Changes to a minibinder against a YjbQ family protein

The target was a YjbQ family protein from Thermoprotei.

Target sequence: MVTLITLESCGKGVYDITPRILEIVEKSGKNDGVVVVSSLSPLTAIITIEYESRLLGDLLKLIDELPVKDPYLQISLFPRSIALPLVNGDLELGSFQQVALLDLNADKGERKVGVTIL

Starting binder sequence: NEIRAILEDEERKKRQLYKDAIFAEEYLIRKAEKYGSDSESAKKLLREAFENVVKRKKELGEVQIALANV

Co-folded model of the target and the binder:
């Protein structure tokens, strides 16, 4: 069963979706397993990162400095889905990692993310 | 009334953002308890998470005040 997250994007950026994933896990009642997180909108990807303002800015700058400017090529460098261990009700991502949506769309709008707990 | 409907929609959105900020801070506190929080990176993450909770609470309060005056 896939649970959908709909989030409002303000355009190109990195959006922390960890809270929404944790809410879904909590409501599921599952404490152990695998959580698969999938980007379901064009020009979006799922990454793990320390959600810290300077690091996020550096990531976006790195993308802007790529020799290829086509965002469809740029986004292909990042995963569309990731699988995360669920252990004792919490995500096992390494210390201080959060799950984020990387969004290369210029326009504001809704983006969709799928969460599957196995 | 159109203004009330707009503000009610804004309150719902700000309430979700506040809830998200609390979940994020609680998650980082659990990670700090597990891994320690002495690094500059950990301290900055925790500070930013707390600041975001304060910001989202203020934003929600502002919309709630505006609703009360409609």
């Amino acid at each position: 069963m896939v649970t959908l997250i709909t989030l409002e994007s303000c355009g190109k950026g990195v959006y922390d979706i960890t809270p929404r994933i944790l809410e879904i896990v909590e409501k599921s009642g599952k404490n152990d397993g695998v959580v698969v997180v999938s980007s379901l909108s064009p020009l979006t990807a799922i990454i793990t990162i320390e959600y810290e303002s300077r690091l996020l800015g550096d990531l976006l700058k790195l993308i802007d400095e790529l020799p290829v400017k086509d965002p469809y090529l740029q986004i292909s460098l990042f995963p569309r889905s990731i699988a995360l261990p669920l252990v004792n009700g919490d995500l096992e991502l390494g210390s201080f990692q959060q799950v984020a949506l990387l969004d290369l769309n210029a326009d504001k709008g809704e983006r969709k993310v799928g969460v599957t707990i196995l | 009334n159109e203004i009330r409907a707009i503000l009610e929609d804004e309150e719902r959105k700000k309430r979700q953002l506040y809830k998200d900020a609390i979940f994020a801070e609680e998650y980082l506190i659990r990670k700090a308890e597990k891994y320690g929080s002495d690094s500059e990176s950990a301290k900055k993450l925790l500070r930013e998470a707390f600041e975001n909770v304060v910001k989202r609470k203020k934003e929600l309060g502002e919309v709630q005040i505006a609703l009360a005056n409609v």

All structures and outcomes described here were predicted by computation, and none was measured in an experiment.

1. The first round tried F50G in the binder's second helix, where Phe50 had no lasting contact with the target. Predicted engagement remained about the same, and the starting design was retained. Gly50 made no lasting contact either, which probably explains the indifference.

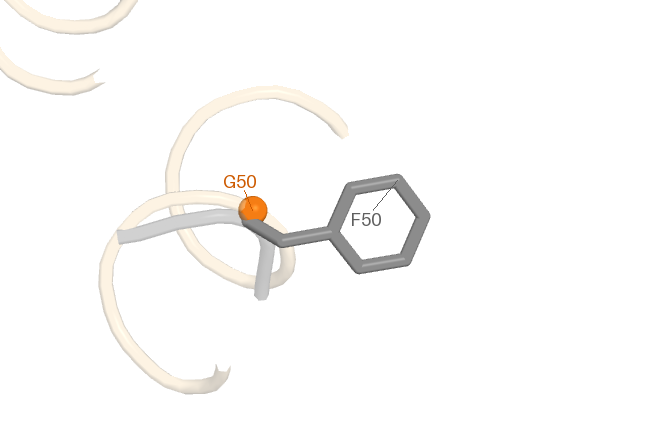
F50G, with no target residue near enough to draw; close-ups show the old side chain in gray, the new in orange and target residues in blue. Here and below, any dashes link polar atoms that lie close in one sampled model; the text follows the consensus of the predictions, so the two can differ.

2. Y35R and K44R replaced Tyr35, which rested against target Ser95, and Lys44, which formed a salt bridge with target Glu52 near target Arg54. The pair was predicted to weaken binding greatly and was dropped. The binder could not be placed reliably, leaving no contacts to explain the result.

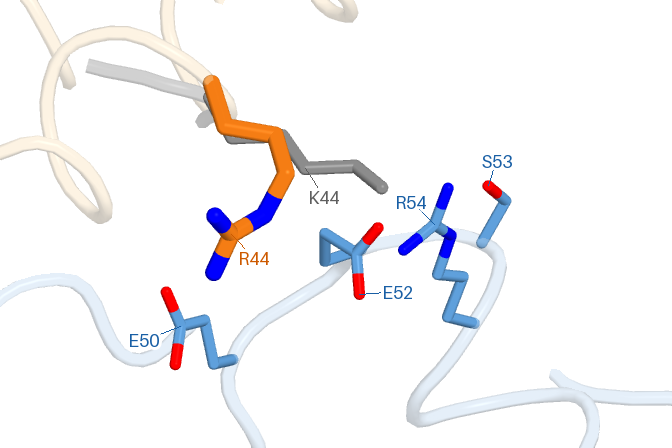
K44R beside target Glu50, Glu52, Ser53 and Arg54.

3. Q16R and A24E altered the first helix, where Gln16 grazed target Arg20 and Glu23, and Ala24 grazed target Asp16, Pro19 and Gln98. In the model, the changes disfavored complex formation and were discarded. Arg16 paired with Glu23 but lay against Arg20, while Glu24 hydrogen-bonded to Gln98 but approached Asp16. Repulsion between like charges may have outweighed the new bonds.

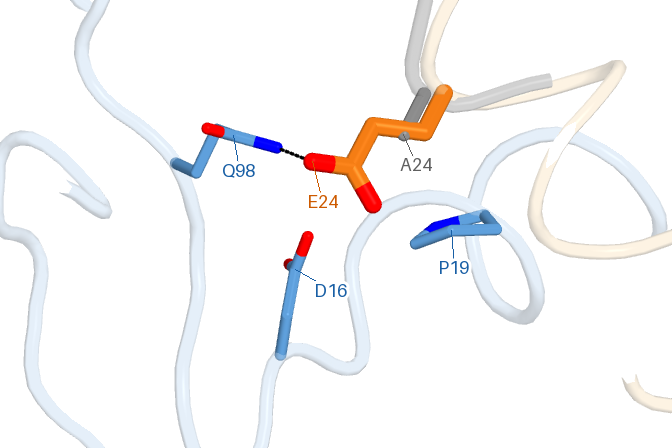
A24E beside target Asp16, Pro19 and Gln98.

4. K44T removed the lysine near target Glu52 and Arg54, together with F50G away from the interface. Affinity was estimated to be higher, making this the best design so far. Thr44 still touched Glu52, without the salt bridge or the positive charge near Arg54. Since F50G alone had been neutral, relief of that repulsion was the likely benefit.

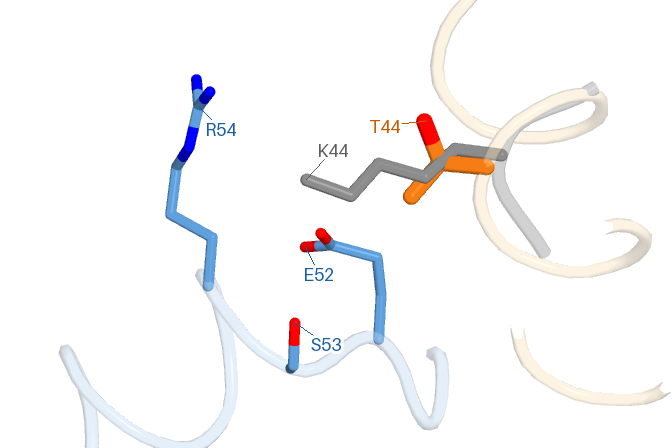
K44T with target Glu52, Ser53 and Arg54.

5. D20N and K31H changed two charged residues. Asp20 lay against target Pro19 and Arg20, near Glu23; Lys31 paired with target Asp90, hydrogen-bonded to the Leu91 backbone and touched Phe96. Predicted engagement waned sharply, and neither change was kept. No dependable binding arrangement emerged. Histidine, shorter and mostly uncharged, may have been a poor substitute for lysine, but D20N could also have contributed.

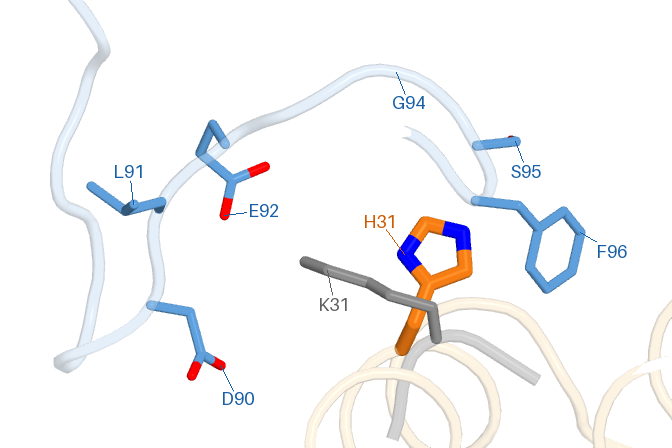
K31H with target residues including Asp90, Leu91 and Phe96.

6. Q16N shortened a side chain touching target Arg20, and L45F enlarged one nestled among target Glu50, Tyr51, Glu52 and Phe96. The changes greatly weakened computed binding and were set aside. Asn16 only brushed Arg20, Phe45 lost Tyr51, and binder Tyr27 lost its hydrogen bond to the target's Gln97 backbone. A rigid ring may have fitted the leucine's site poorly, though its effect was not isolated.

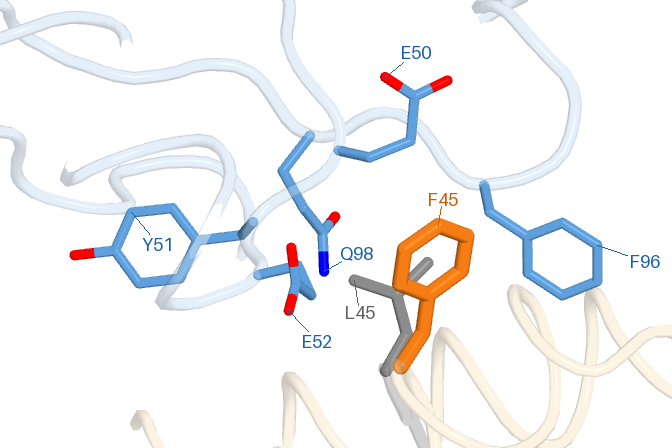
L45F among target Glu50, Tyr51, Glu52, Phe96 and Gln98.

7. K34A and E48D replaced Lys34, the salt-bridge partner of target Glu92, and Glu48, which touched target Glu52 and hydrogen-bonded to the backbone and side chain of Ser53. Relative to the best design so far, they were predicted to disfavor complex formation strongly and were dropped. Neither new residue held a target contact, probably because both were too short.

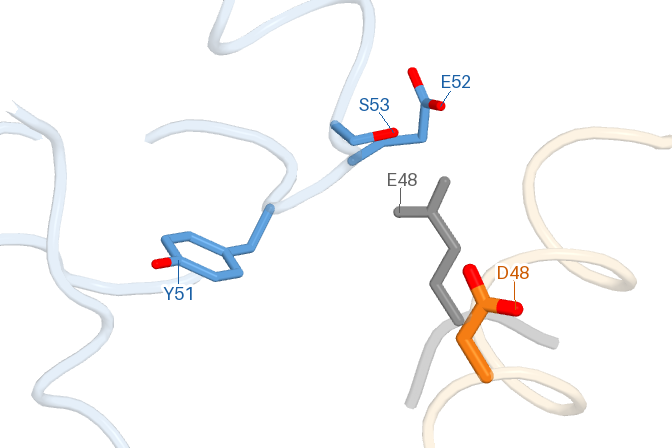
E48D near target Tyr51, Glu52 and Ser53.

8. F23H and Y27L changed two rings on the first helix. Phe23 touched target Pro19 and Glu23; Tyr27 touched target Thr18, Leu22 and Gln98 and bonded to the Gln97 backbone. Estimated affinity was lower, so the round 4 design stood. His23 hydrogen-bonded to the Pro19 backbone, but Leu27 reached only Leu22, and binder Arg30 and Lys31 lost their salt bridges to target Asp90. Losing tyrosine's reach and hydroxyl was one plausible cause.

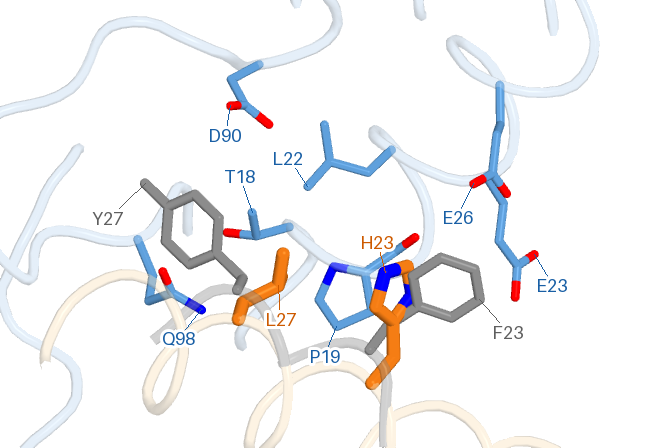
Y27L and F23H with target residues including Thr18, Pro19, Leu22 and Gln98.

9. E48Q removed the charge from the glutamate that bonded to target Ser53 beside Glu52. Modelled engagement waned, and the change was discarded. Gln48 merely skimmed target Tyr51, Glu52 and Ser53. A carboxylate accepts hydrogen bonds better than an amide, which apparently mattered more than any repulsion from Glu52.

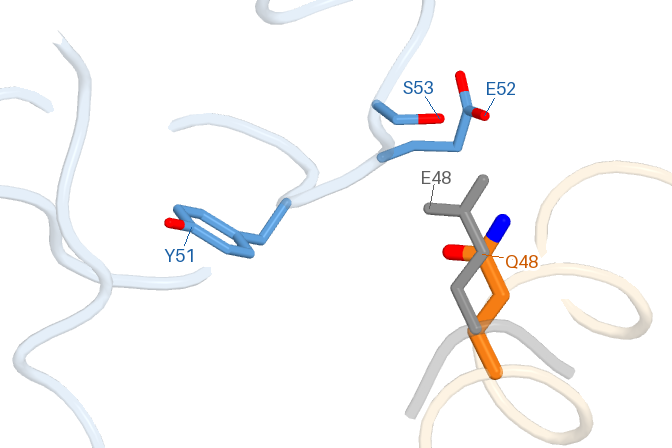
E48Q near target Tyr51, Glu52 and Ser53.

10. F23V put a small branched side chain where the ring had met target Pro19 and Glu23. It was predicted to strengthen binding and joined the best design so far. Val23 kept Pro19 and exchanged Glu23 for target Leu22, suggesting a better match between nonpolar surfaces.

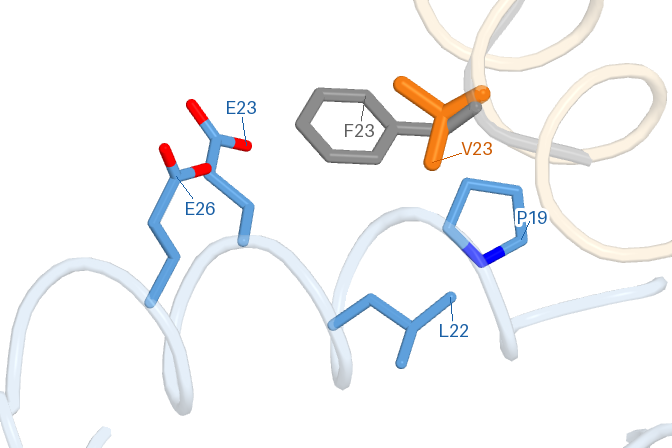
F23V with target Pro19, Leu22, Glu23 and Glu26.

11. A24S and Y35Q replaced Ala24, in faint contact with target Asp16, Pro19 and Gln98, and Tyr35, which now bonded to target Glu92 while touching Ser95. The pair disfavored complex formation in the model and was not kept. Ser24 gained a hydrogen bond to Asp16, but Gln35 hardly reached target Ser95 and Phe96, and binder Lys34 lost its salt bridge. The new bond probably could not offset these losses.

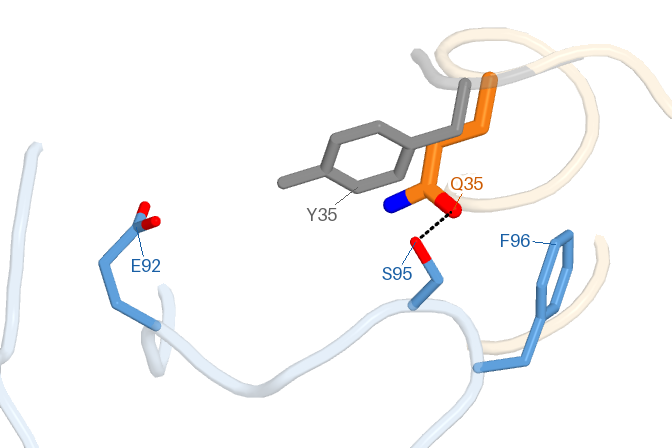
Y35Q beside target Glu92, Ser95 and Phe96.

12. V23I and L28N changed Val23, against target Pro19 and Leu22, and Leu28, against target Gln98. Affinity was estimated to be lower than that of the best design so far, which stayed in place. Ile23 kept valine's partners, whereas Asn28 only grazed target Phe96 and Gln98. Binder Tyr27 and Lys31 lost their links to target Gln97 and Asp90, respectively. The polar Asn28 was the likelier cause, though it was not tested alone.

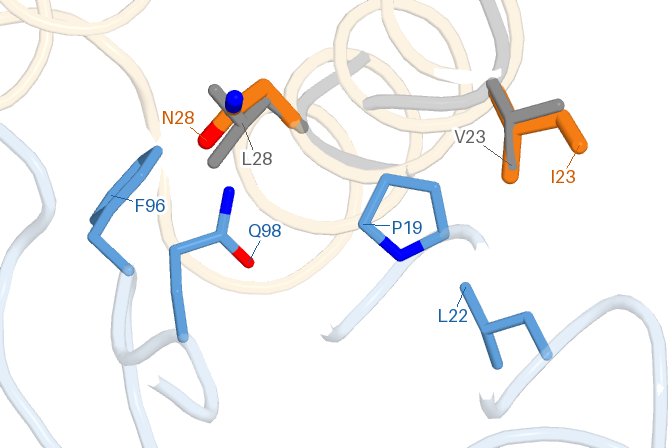
V23I and L28N with target Pro19, Leu22, Phe96 and Gln98.

13. L28Y placed a larger side chain at the position touching target Gln98. Predicted engagement fell steeply, and leucine was retained. Tyr28 touched both Gln98 and target Phe96, but binder Val23 lost target Leu22, and binder Tyr27 and Lys31 lost their bonds to the target backbone. The extra bulk probably shifted the first helix out of position.

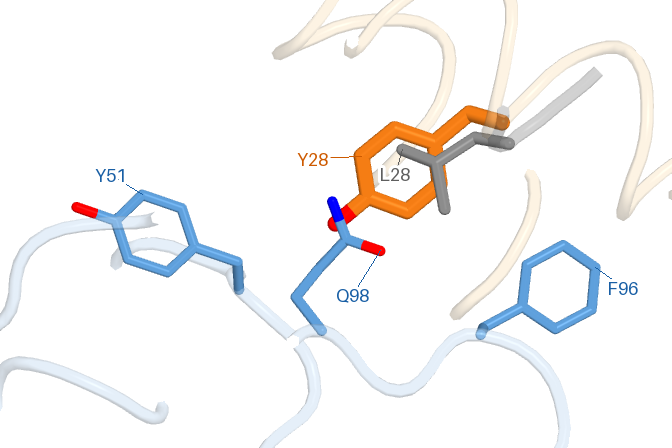
L28Y among target Tyr51, Phe96 and Gln98.

14. Q16R and S41T replaced Gln16, which lay against target Arg20, and Ser41, which hydrogen-bonded to target Glu50. Together they strengthened predicted binding and were carried forward. Arg16 formed a salt bridge with target Glu23 despite remaining beside Arg20, and Thr41 leaned on Glu50 without the hydrogen bond. Either could have helped. Arg16 had made the same contacts in round 3, casting suspicion on A24E for that earlier loss.

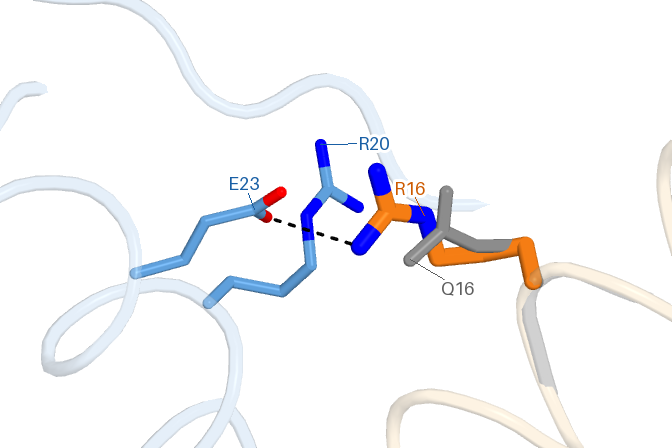
Q16R with target Arg20 and Glu23.

15. L28A and A32V shrank Leu28, against target Gln98, and enlarged Ala32, against target Phe96. They were computed to disfavor complex formation strongly and were dropped. Ala28 had no lasting contact, Val32 scarcely met Phe96, and binder Val23, Tyr27 and Lys31 each lost an interaction. Moving bulk one turn along the helix seemingly spoiled the fit.

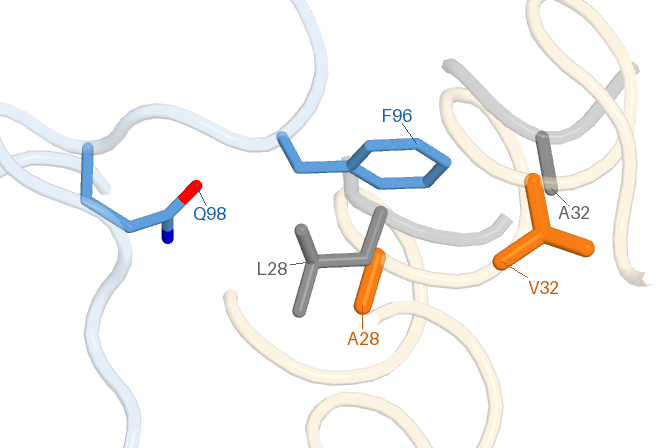
A32V and L28A beside target Phe96 and Gln98.

16. K31V and L45Y replaced Lys31, which engaged target Asp90, Leu91 and Phe96, and Leu45, among target Glu50, Tyr51, Glu52 and Phe96. Estimated affinity was far below that of the best design so far, and neither was kept. Val31 touched target Ser95 and Phe96 but could not make lysine's polar bonds. Tyr45 hydrogen-bonded to Glu50 but lost Tyr51, as Phe45 had. Both changes may have contributed.

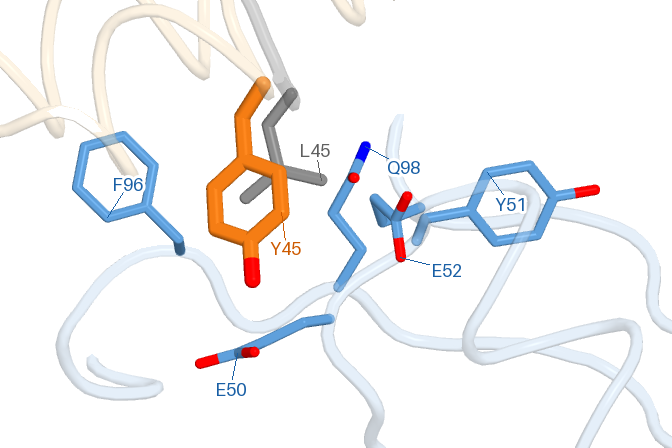
L45Y among target Glu50, Tyr51, Glu52, Phe96 and Gln98.

The best design overall came from round 14. It carried Q16R, F23V, S41T, K44T and F50G, and was predicted to bind far better than the start, with a confidently modelled interface.

Final binder sequence: NEIRAILEDEERKKRRLYKDAIVAEEYLIRKAEKYGSDSETAKTLLREAGENVVKRKKELGEVQIALANV

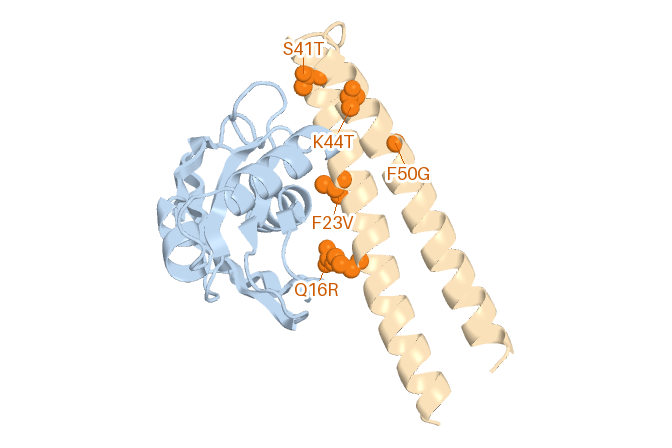
The final complex, with the target in pale blue, the binder in pale orange and the side chains that differ from the start as orange spheres.

On the binder's first helix, the predictions favored a compact nonpolar residue at 23 against target Pro19 and Leu22, tyrosine at 27 reaching the target's Gln97 backbone, and leucine at 28 against target Gln98. They also favored keeping binder Lys31, Ala32 and Tyr35 around target Phe96, with positive side chains facing target Glu23, Asp90 and Glu92. On the second helix, they favored neutral threonine at 44, leucine at 45 reaching target Tyr51, and glutamate at 48 bonding to target Ser53.

Single changes supported the choices at 23, 28 and 48, while the rest relied on paired changes or contacts alone. The predictions argued against aromatic bulk at 28 or 45, a small or polar residue at 28, an acid facing target Asp16, a positive charge near target Arg54, and shorter side chains at 27, 31, 34 or 48.